# Designing a minibinder for kinesin heavy chain

The target is kinesin heavy chain from Solanoideae.

Target sequence: MQKELDNLKDILTFEKQNLEMAIYDCDKFSSLCNEKDAELKAALTEKRSLELRIPKLSSQGSKKTIPKELVDANNQVFEKIHEELKARSIFRTAEETKKRLLSEKSSLEEKIVELEKKSSESTAFFHQ

Starting binder: MTYEEKLDYYASKSPQLAKFVQFIKENGGEFLFSSEELENLMEYAEDDPEFADFIVEEMRKRNS

Modelled complex:
């Protein structure tokens, strides 16, 4: 019982370190998502500004009838959408890892508490 | 896979992607959308990085 308890505490120390790294990763990737969202909003604002200053010929548009500046702004918005979707995917993966490690840590803590309680009850019984 | 086959593939993956594929087809395959349409695109493509890669790659080919 004491050997198993010591082993579980060593494993718990390792899991706490892994969880700390996972928490750091989640915070980092959350910040990246915020950065990409701000970049997308800026690109959309620029595109809307160009739309107000540059007349359109049709709702379907073609490259020959649309000013190059508006085409470039449209492409920039697509690039920022892509970057944000990638950042969100990375963040969700990090969140899943953190969630799993939290569950594993909690299970280890519960097992250690049960073994410590069991050891204490055995000791009290022998001294009665 | 051809472009049209890829569109059909993504349209079959979810109702959100089907809406976006229909949106592309209604714009004649051109990737020049209003700002409002692009905001809607984020909602439809949020959970599929493979689709986002496909769209950006096609946009680059057509608008380069």
């Amino acid at each position: 019982m004491q050997k198993e308890l010591d082993n579980l505490k060593d494993i718990l120390t390792f899991e706490k370190q892994n969880l700390e790294m996972a928490i750091y990763d989640c915070d980092k990737f959350s910040s990246l998502c915020n950065e990409k969202d701000a970049e997308l909003k800026a690109a959309l604002t620029e595109k809307r500004s160009l739309e107000l200053r540059i007349p359109k010929l049709s709702s379907q548009g073609s490259k020959k009838t649309i000013p190059k500046e508006l085409v470039d702004a449209n492409n920039q918005v697509f690039e920022k959408i892509h970057e944000e979707l990638k950042a969100r995917s990375i963040f969700r993966t990090a969140e899943e890892t953190k969630k799993r490690l939290l569950s594993e840590k909690s299970s280890l803590e519960e097992k250690i508490v049960e073994l410590e309680k069991k050891s204490s009850e055995s000791t009290a019984f022998f001294h009665q | 896979m051809t472009y049209e086959e890829k569109l059909d593939y993504y349209a079959s993956k979810s109702p959100q992607l089907a809406k976006f594929v229909q949106f592309i087809k209604e714009n004649g395959g051109e990737f020049l959308f209003s700002s409002e349409e692009l905001e809607n695109l984020m909602e439809y493509a949020e959970d599929d990085p493979e689709f986002a890669d496909f769209i950006v790659e096609e946009m680059r080919k057509r608008n380069s």

Every structure and outcome here is a prediction from models of the binder with its target, and none is measured.

## Round 1

Q: What does S34D+E46V do to the starting binder?

A: Predicted affinity is lower. Binder Ser34, in a loop, only grazes the target, but Glu46 on helix 3 forms a salt bridge with target Arg88. Valine cannot supply that charge, which may contribute, although the variant is not placed reliably enough to tell. The start remains the working design.

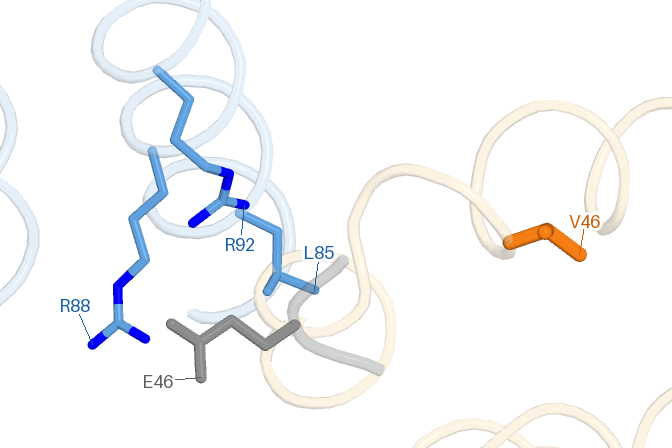
E46V overlaid on the earlier pose near target Leu85, Arg88 and Arg92, with the old side chain gray, the new one orange and target residues blue. Only one of the repeated predictions is pictured each time, with dashes for its possible hydrogen bonds; the text counts only contacts that most of the models share.

## Round 2

Q: How does L41F+N63F compare with the start?

A: It comes out behind in the prediction and is dropped. Binder Leu41 on helix 3 rests against target Phe78, and Asn63 on helix 4 hydrogen-bonds to target Asn75. Phenylalanine could crowd the first site and cannot make the side-chain bond at the second, but the new contacts are uncertain.

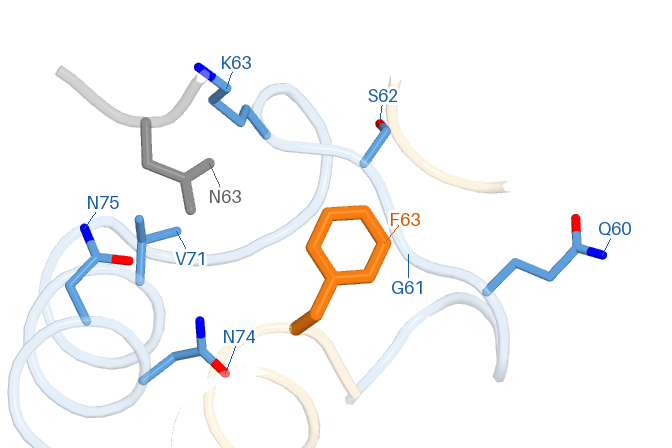
N63F overlaid on the earlier pose near target Val71, Asn74 and Asn75.

## Round 3

Q: What follows from A52I, on helix 4?

A: Predicted affinity is much higher. Binder Ala52 contacts target Leu85, whereas isoleucine also reaches Phe78 and Ile81. The larger branched side chain probably fills space over this hydrophobic patch. Binder Val56 gains contact with target Phe78 too, although binder Glu39 loses its salt bridge to target Arg48. A52I enters the working design.

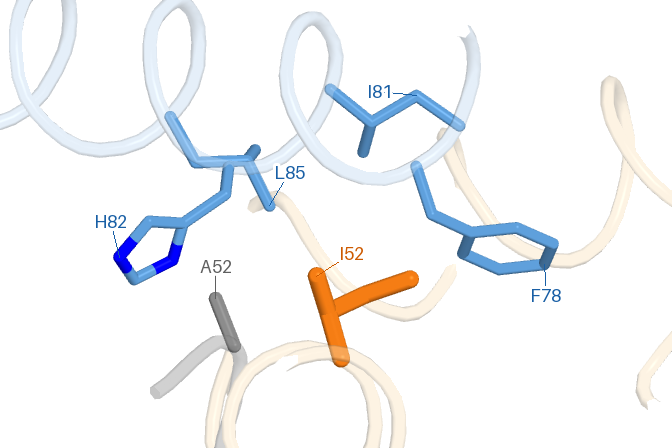
A52I beside target Phe78, Ile81, His82 and Leu85.

## Round 4

Q: How does the working design respond to F31K+L32Y+I55K?

A: The predicted effect is strongly negative, with no dependable binding geometry. Binder Phe31 in the loop and Ile55 on helix 4 normally cover target Phe78, while binder Leu32 meets target Ile66, Leu70 and Asn74. Burying charged lysines there is plausibly costly, though the tyrosine may share the blame. None is kept.

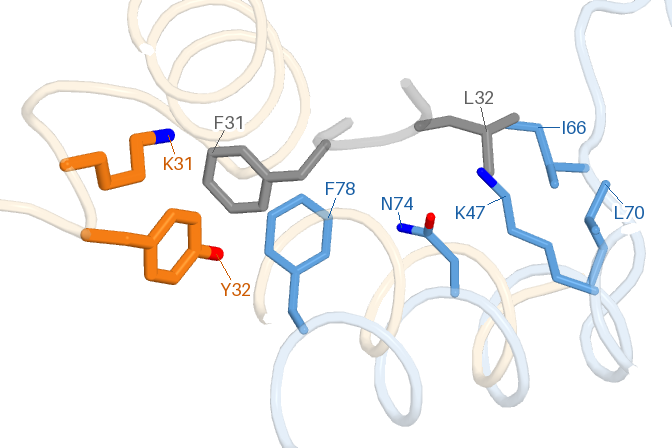
F31K+L32Y overlaid on the earlier pose near target Ile66, Leu70, Asn74 and Phe78.

## Round 5

Q: What happens with I52A+D53Q?

A: The pair is expected to hurt badly and is discarded. It removes binder Ile52 from target Phe78, Ile81 and Leu85, and replaces binder Asp53, which hydrogen-bonds to target His82. The resulting complex is uncertain, but undoing the gain of round 3 is a likely cause.

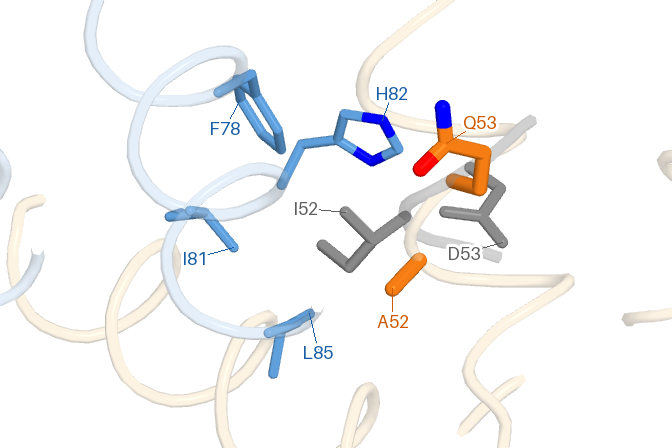
I52A+D53Q overlaid on the earlier pose near target Phe78, Ile81, His82 and Leu85.

## Round 6

Q: Where does L38I+A45Y, on helix 3, leave the binder?

A: It falls far behind in the prediction, so the working design stands. Beforehand, binder Leu38 touches target Phe78 and binder Ala45 touches target Leu85. Isoleucine branches closer to the backbone than leucine, and tyrosine needs far more room than alanine. Either might disturb the fit, but no trustworthy arrangement emerges to show which.

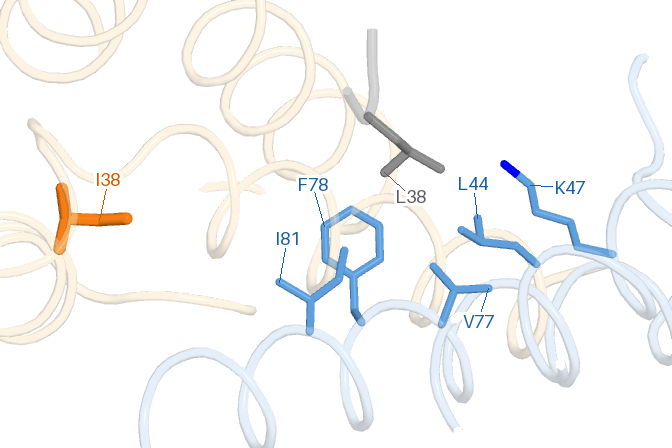
L38I overlaid on the earlier pose near target Leu44, Val77, Phe78 and Ile81.

## Round 7

Q: What is the effect of F20N+M59L?

A: It is predicted to boost binding, and both mutations are carried forward. Binder position 20, on helix 2, makes no lasting target contact in either form, and Leu59 on helix 4 meets target Asn75 and Phe78 as methionine does. Elsewhere, binder Ser35 gains a hydrogen bond to target Glu51. Contacts at the mutated sites do not explain the gain.

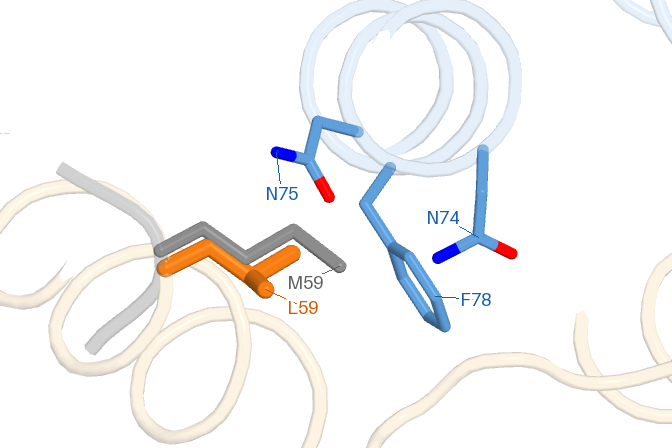
M59L beside target Asn74, Asn75 and Phe78.

## Round 8

Q: How does A45L+E46W fare?

A: Predicted affinity is much lower, and the pair is set aside. Binder position 45 shifts its contact from target Leu85 to Ile81. Binder Trp46 spreads over target Leu40, Glu84, Leu85 and Arg88, giving up the glutamate's salt bridges to Arg88 and Arg92. Binder Met42 also changes partners, hinting at crowding among these large side chains, but neither mutation is tested alone.

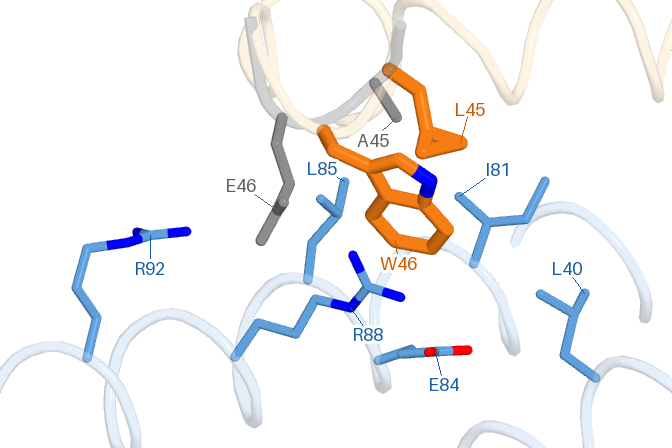
A45L+E46W beside target Leu40, Ile81, Glu84, Leu85, Arg88 and Arg92.

## Round 9

Q: What does the loop mutation G29L do?

A: It is predicted to diminish binding sharply, so glycine stays. Neither residue holds a contact with the target. However, binder Phe31 loses its backbone hydrogen bond to target Asn74 while gaining contact with Ile66, and binder Ser35 loses its bond to target Glu51. Glycine may permit a loop shape that leucine disfavors.

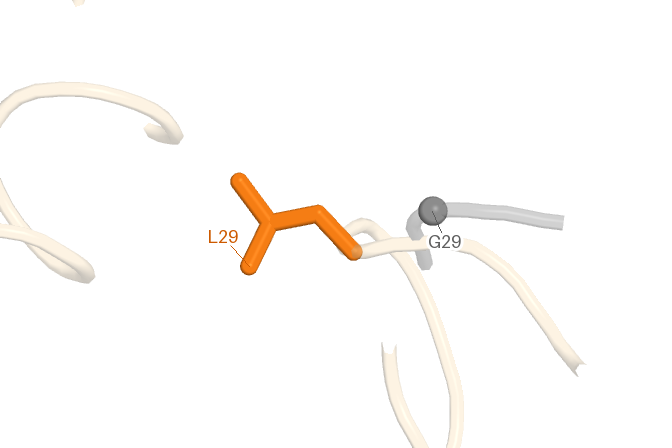
G29L with the old binder overlaid on the new pose and no target residue near enough to draw.

## Round 10

Q: What comes of L38A+M42A+D53E?

A: The predicted effect is positive, and all three join the working design. Binder Leu38 lies against target Leu44, Lys47, Val77 and Phe78, a surface alanine only skims. Binder Ala42 keeps target Ile81 but lets go of Leu40 and Glu84, and binder Glu53 lacks the aspartate's hydrogen bond to target His82.

These losses do not explain the gain. Smaller side chains may let the helices settle differently, since binder Pro49 now meets target Leu85, and binder Ser35 and Asn63 gain hydrogen bonds to the target's Arg48 backbone and Asn75, respectively.

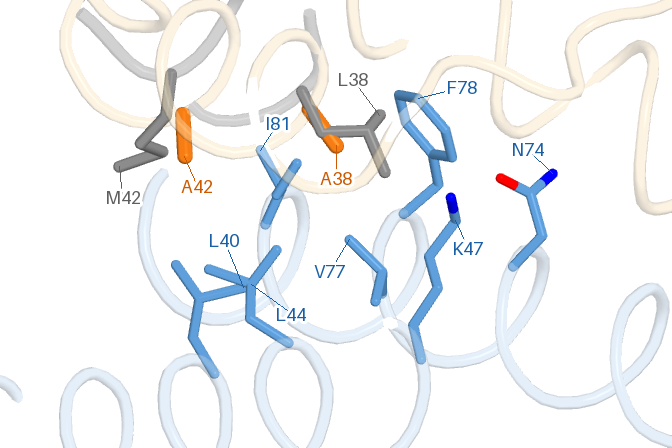
L38A+M42A beside target Leu40, Leu44, Lys47, Val77, Phe78 and Ile81.

## Round 11

Q: How does L32A+S34R+E39A compare?

A: It comes out far behind in the prediction and is not adopted. Binder Ala32 gives up most of the leucine's hold on target Ile66, Leu70 and Asn74. Binder Ala39 loses the salt bridge to target Arg48 and close contact with Leu44, while binder Arg34 stays as peripheral as serine. The two truncations seem the likeliest causes.

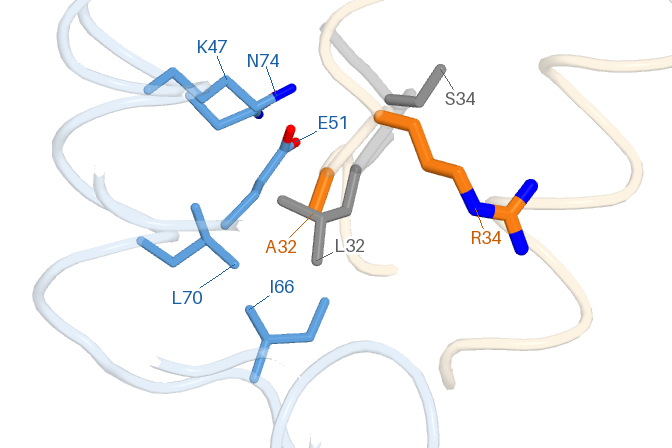
L32A+S34R beside target Lys47, Glu51, Ile66, Leu70 and Asn74.

## Round 12

Q: What happens with E30W+F33I+S35N?

A: This set is expected to hurt greatly and is dropped. Binder Glu30 has no regular target partner, but Phe33 leans on target Phe78 and bonds through its backbone to target Lys47. Binder Ser35, starting helix 3, hydrogen-bonds to target Arg48 and Glu51. Losing the ring or the compact serine could unseat this segment, though the variant's placement is unresolved.

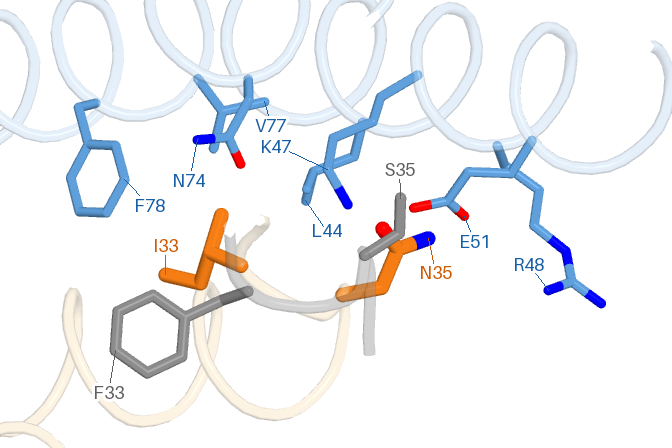
F33I+S35N beside target Lys47, Arg48, Glu51 and Phe78.

## Round 13

Q: What does E36D+E46W do on helix 3?

A: Predicted affinity is higher, and both mutations are kept. Binder Asp36 forms a salt bridge with target Arg48, which the glutamate only brushes. Binder Trp46 trades a salt bridge with target Arg92 for a backbone hydrogen bond, keeps target Leu85 and Arg88, and adds Leu40, Ile81 and Glu84.

Unlike in round 8, the tryptophan has alanines at binder positions 42 and 45, which may leave room for its ring. Asp36 could also account for the gain.

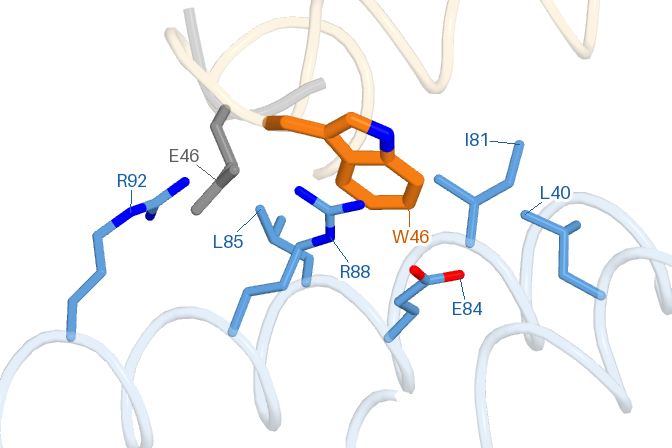
E46W beside target Leu40, Ile81, Glu84, Leu85, Arg88 and Arg92.

## Round 14

Q: How does the working design take L32K+A38L?

A: The predicted effect is strongly negative, and neither mutation stays. Lysine puts a charge where binder Leu32 meets hydrophobic target Ile66 and Leu70. Leucine at binder position 38 is tolerated in earlier designs, but may no longer fit where alanine skims target Leu44 and Val77. With no reliable complex, both explanations are tentative.

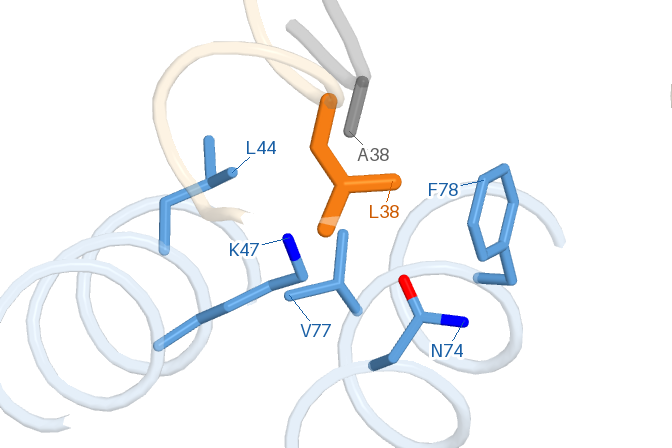
A38L overlaid on the earlier pose near target Leu44, Lys47, Val77 and Phe78.

## Round 15

Q: What results from F33L+E39Q+I55R?

A: Predicted affinity is far lower, leaving the working design unchanged. Binder Phe33 and Ile55 both contact target Phe78, and the mutations bring a smaller side chain and a charge to that ring. Glutamine also removes the charge that pairs binder Glu39 with target Arg48. Any of these could matter, and the new contacts cannot be read with confidence.

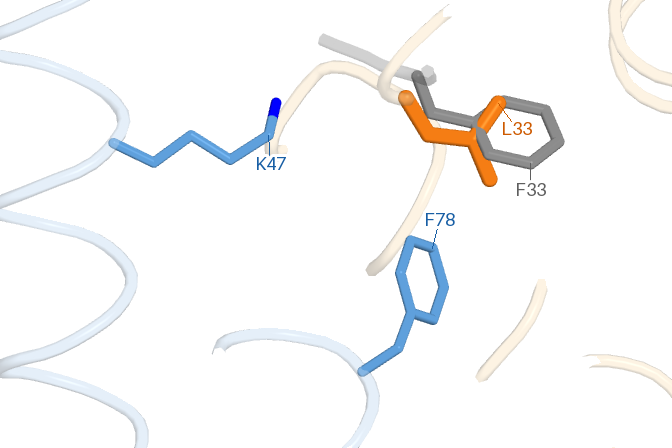
F33L overlaid on the earlier pose near target Lys47 and Phe78.

## Round 16

Q: How does A45R+E53H fare?

A: It is predicted to diminish binding greatly and is discarded. Binder Ala45 hardly reaches target Leu85, whereas arginine forms salt bridges with target Asp37 and Glu84 and lies across Leu40, Ile81 and Leu85. Binder His53 adds a hydrogen bond to target His82.

Meanwhile, binder Trp46 loses target Leu40 and Ile81, and binder Ile52 loses target Phe78. Arginine seems to compete with tryptophan for the same surface, so added polar contacts may cost more valuable packing.

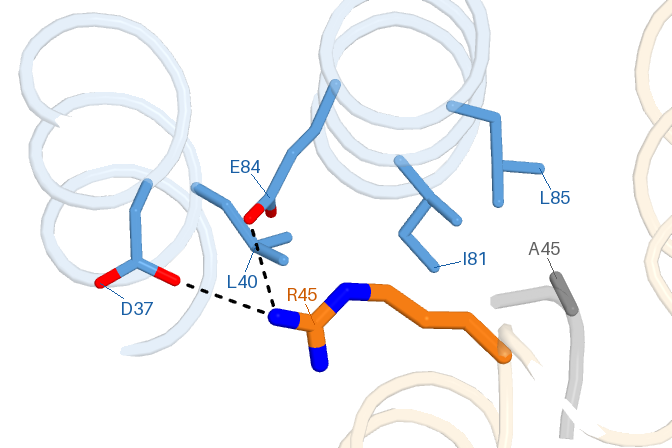
A45R beside target Asp37, Leu40, Ile81, Glu84 and Leu85.

## Round 17

Q: What is the effect of F33Q+D36N?

A: The pair comes out far behind in the prediction and is not kept. Polar glutamine replaces the binder ring next to target Phe78, and neutral asparagine cannot keep binder Asp36's salt bridge to target Arg48. Both losses are plausible causes, though the variant's position on the target is unclear.

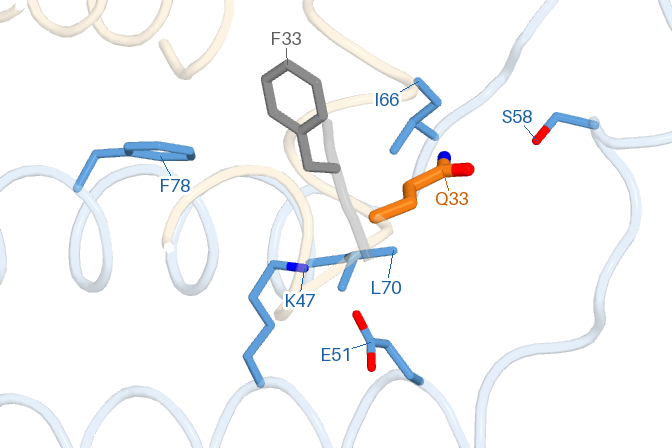
F33Q overlaid on the earlier pose near target Lys47, Glu51, Leu70 and Phe78.

## What this target wants from a binder

The best design is that of round 13. It carries F20N+E36D+L38A+M42A+E46W+A52I+D53E+M59L, has a confidently modelled interface, and comes out far ahead of the start in the prediction.

Final binder: MTYEEKLDYYASKSPQLAKNVQFIKENGGEFLFSSDEAENLAEYAWDDPEFIEFIVEELRKRNS

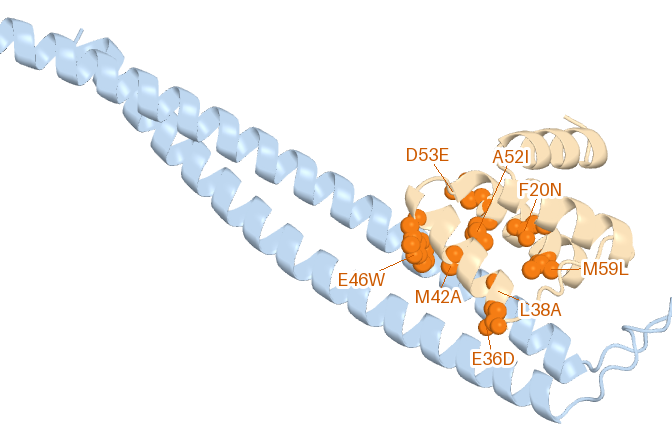
The final complex, with the target pale blue, the binder pale orange and side chains that differ from the start as orange spheres.

The predictions favor hydrophobic cover for target Phe78, supplied by binder Phe33, Leu41, Ile52, Ile55, Val56 and Leu59. Ile52, which also reaches target Ile81, has the clearest support because its gain comes from a single mutation. Most other preferences are inferred from combined changes.

On binder helix 3, the favored arrangement is a broad aromatic at 46, spanning target Leu40, Ile81 and Leu85, with small residues at 38, 42 and 45. Acidic side chains at binder positions 36 and 39 pair with target Arg48, and binder Ser35 hydrogen-bonds to target Glu51. In the binder loop, the predictions favor glycine at 29, leucine at 32 against target Ile66 and Leu70, and backbone hydrogen bonds to target Lys47 and Asn74.

They argue against charged or polar replacements around target Phe78, stripping the acids that face target Arg48, and bulky side chains at binder position 45, even ones that add contacts of their own.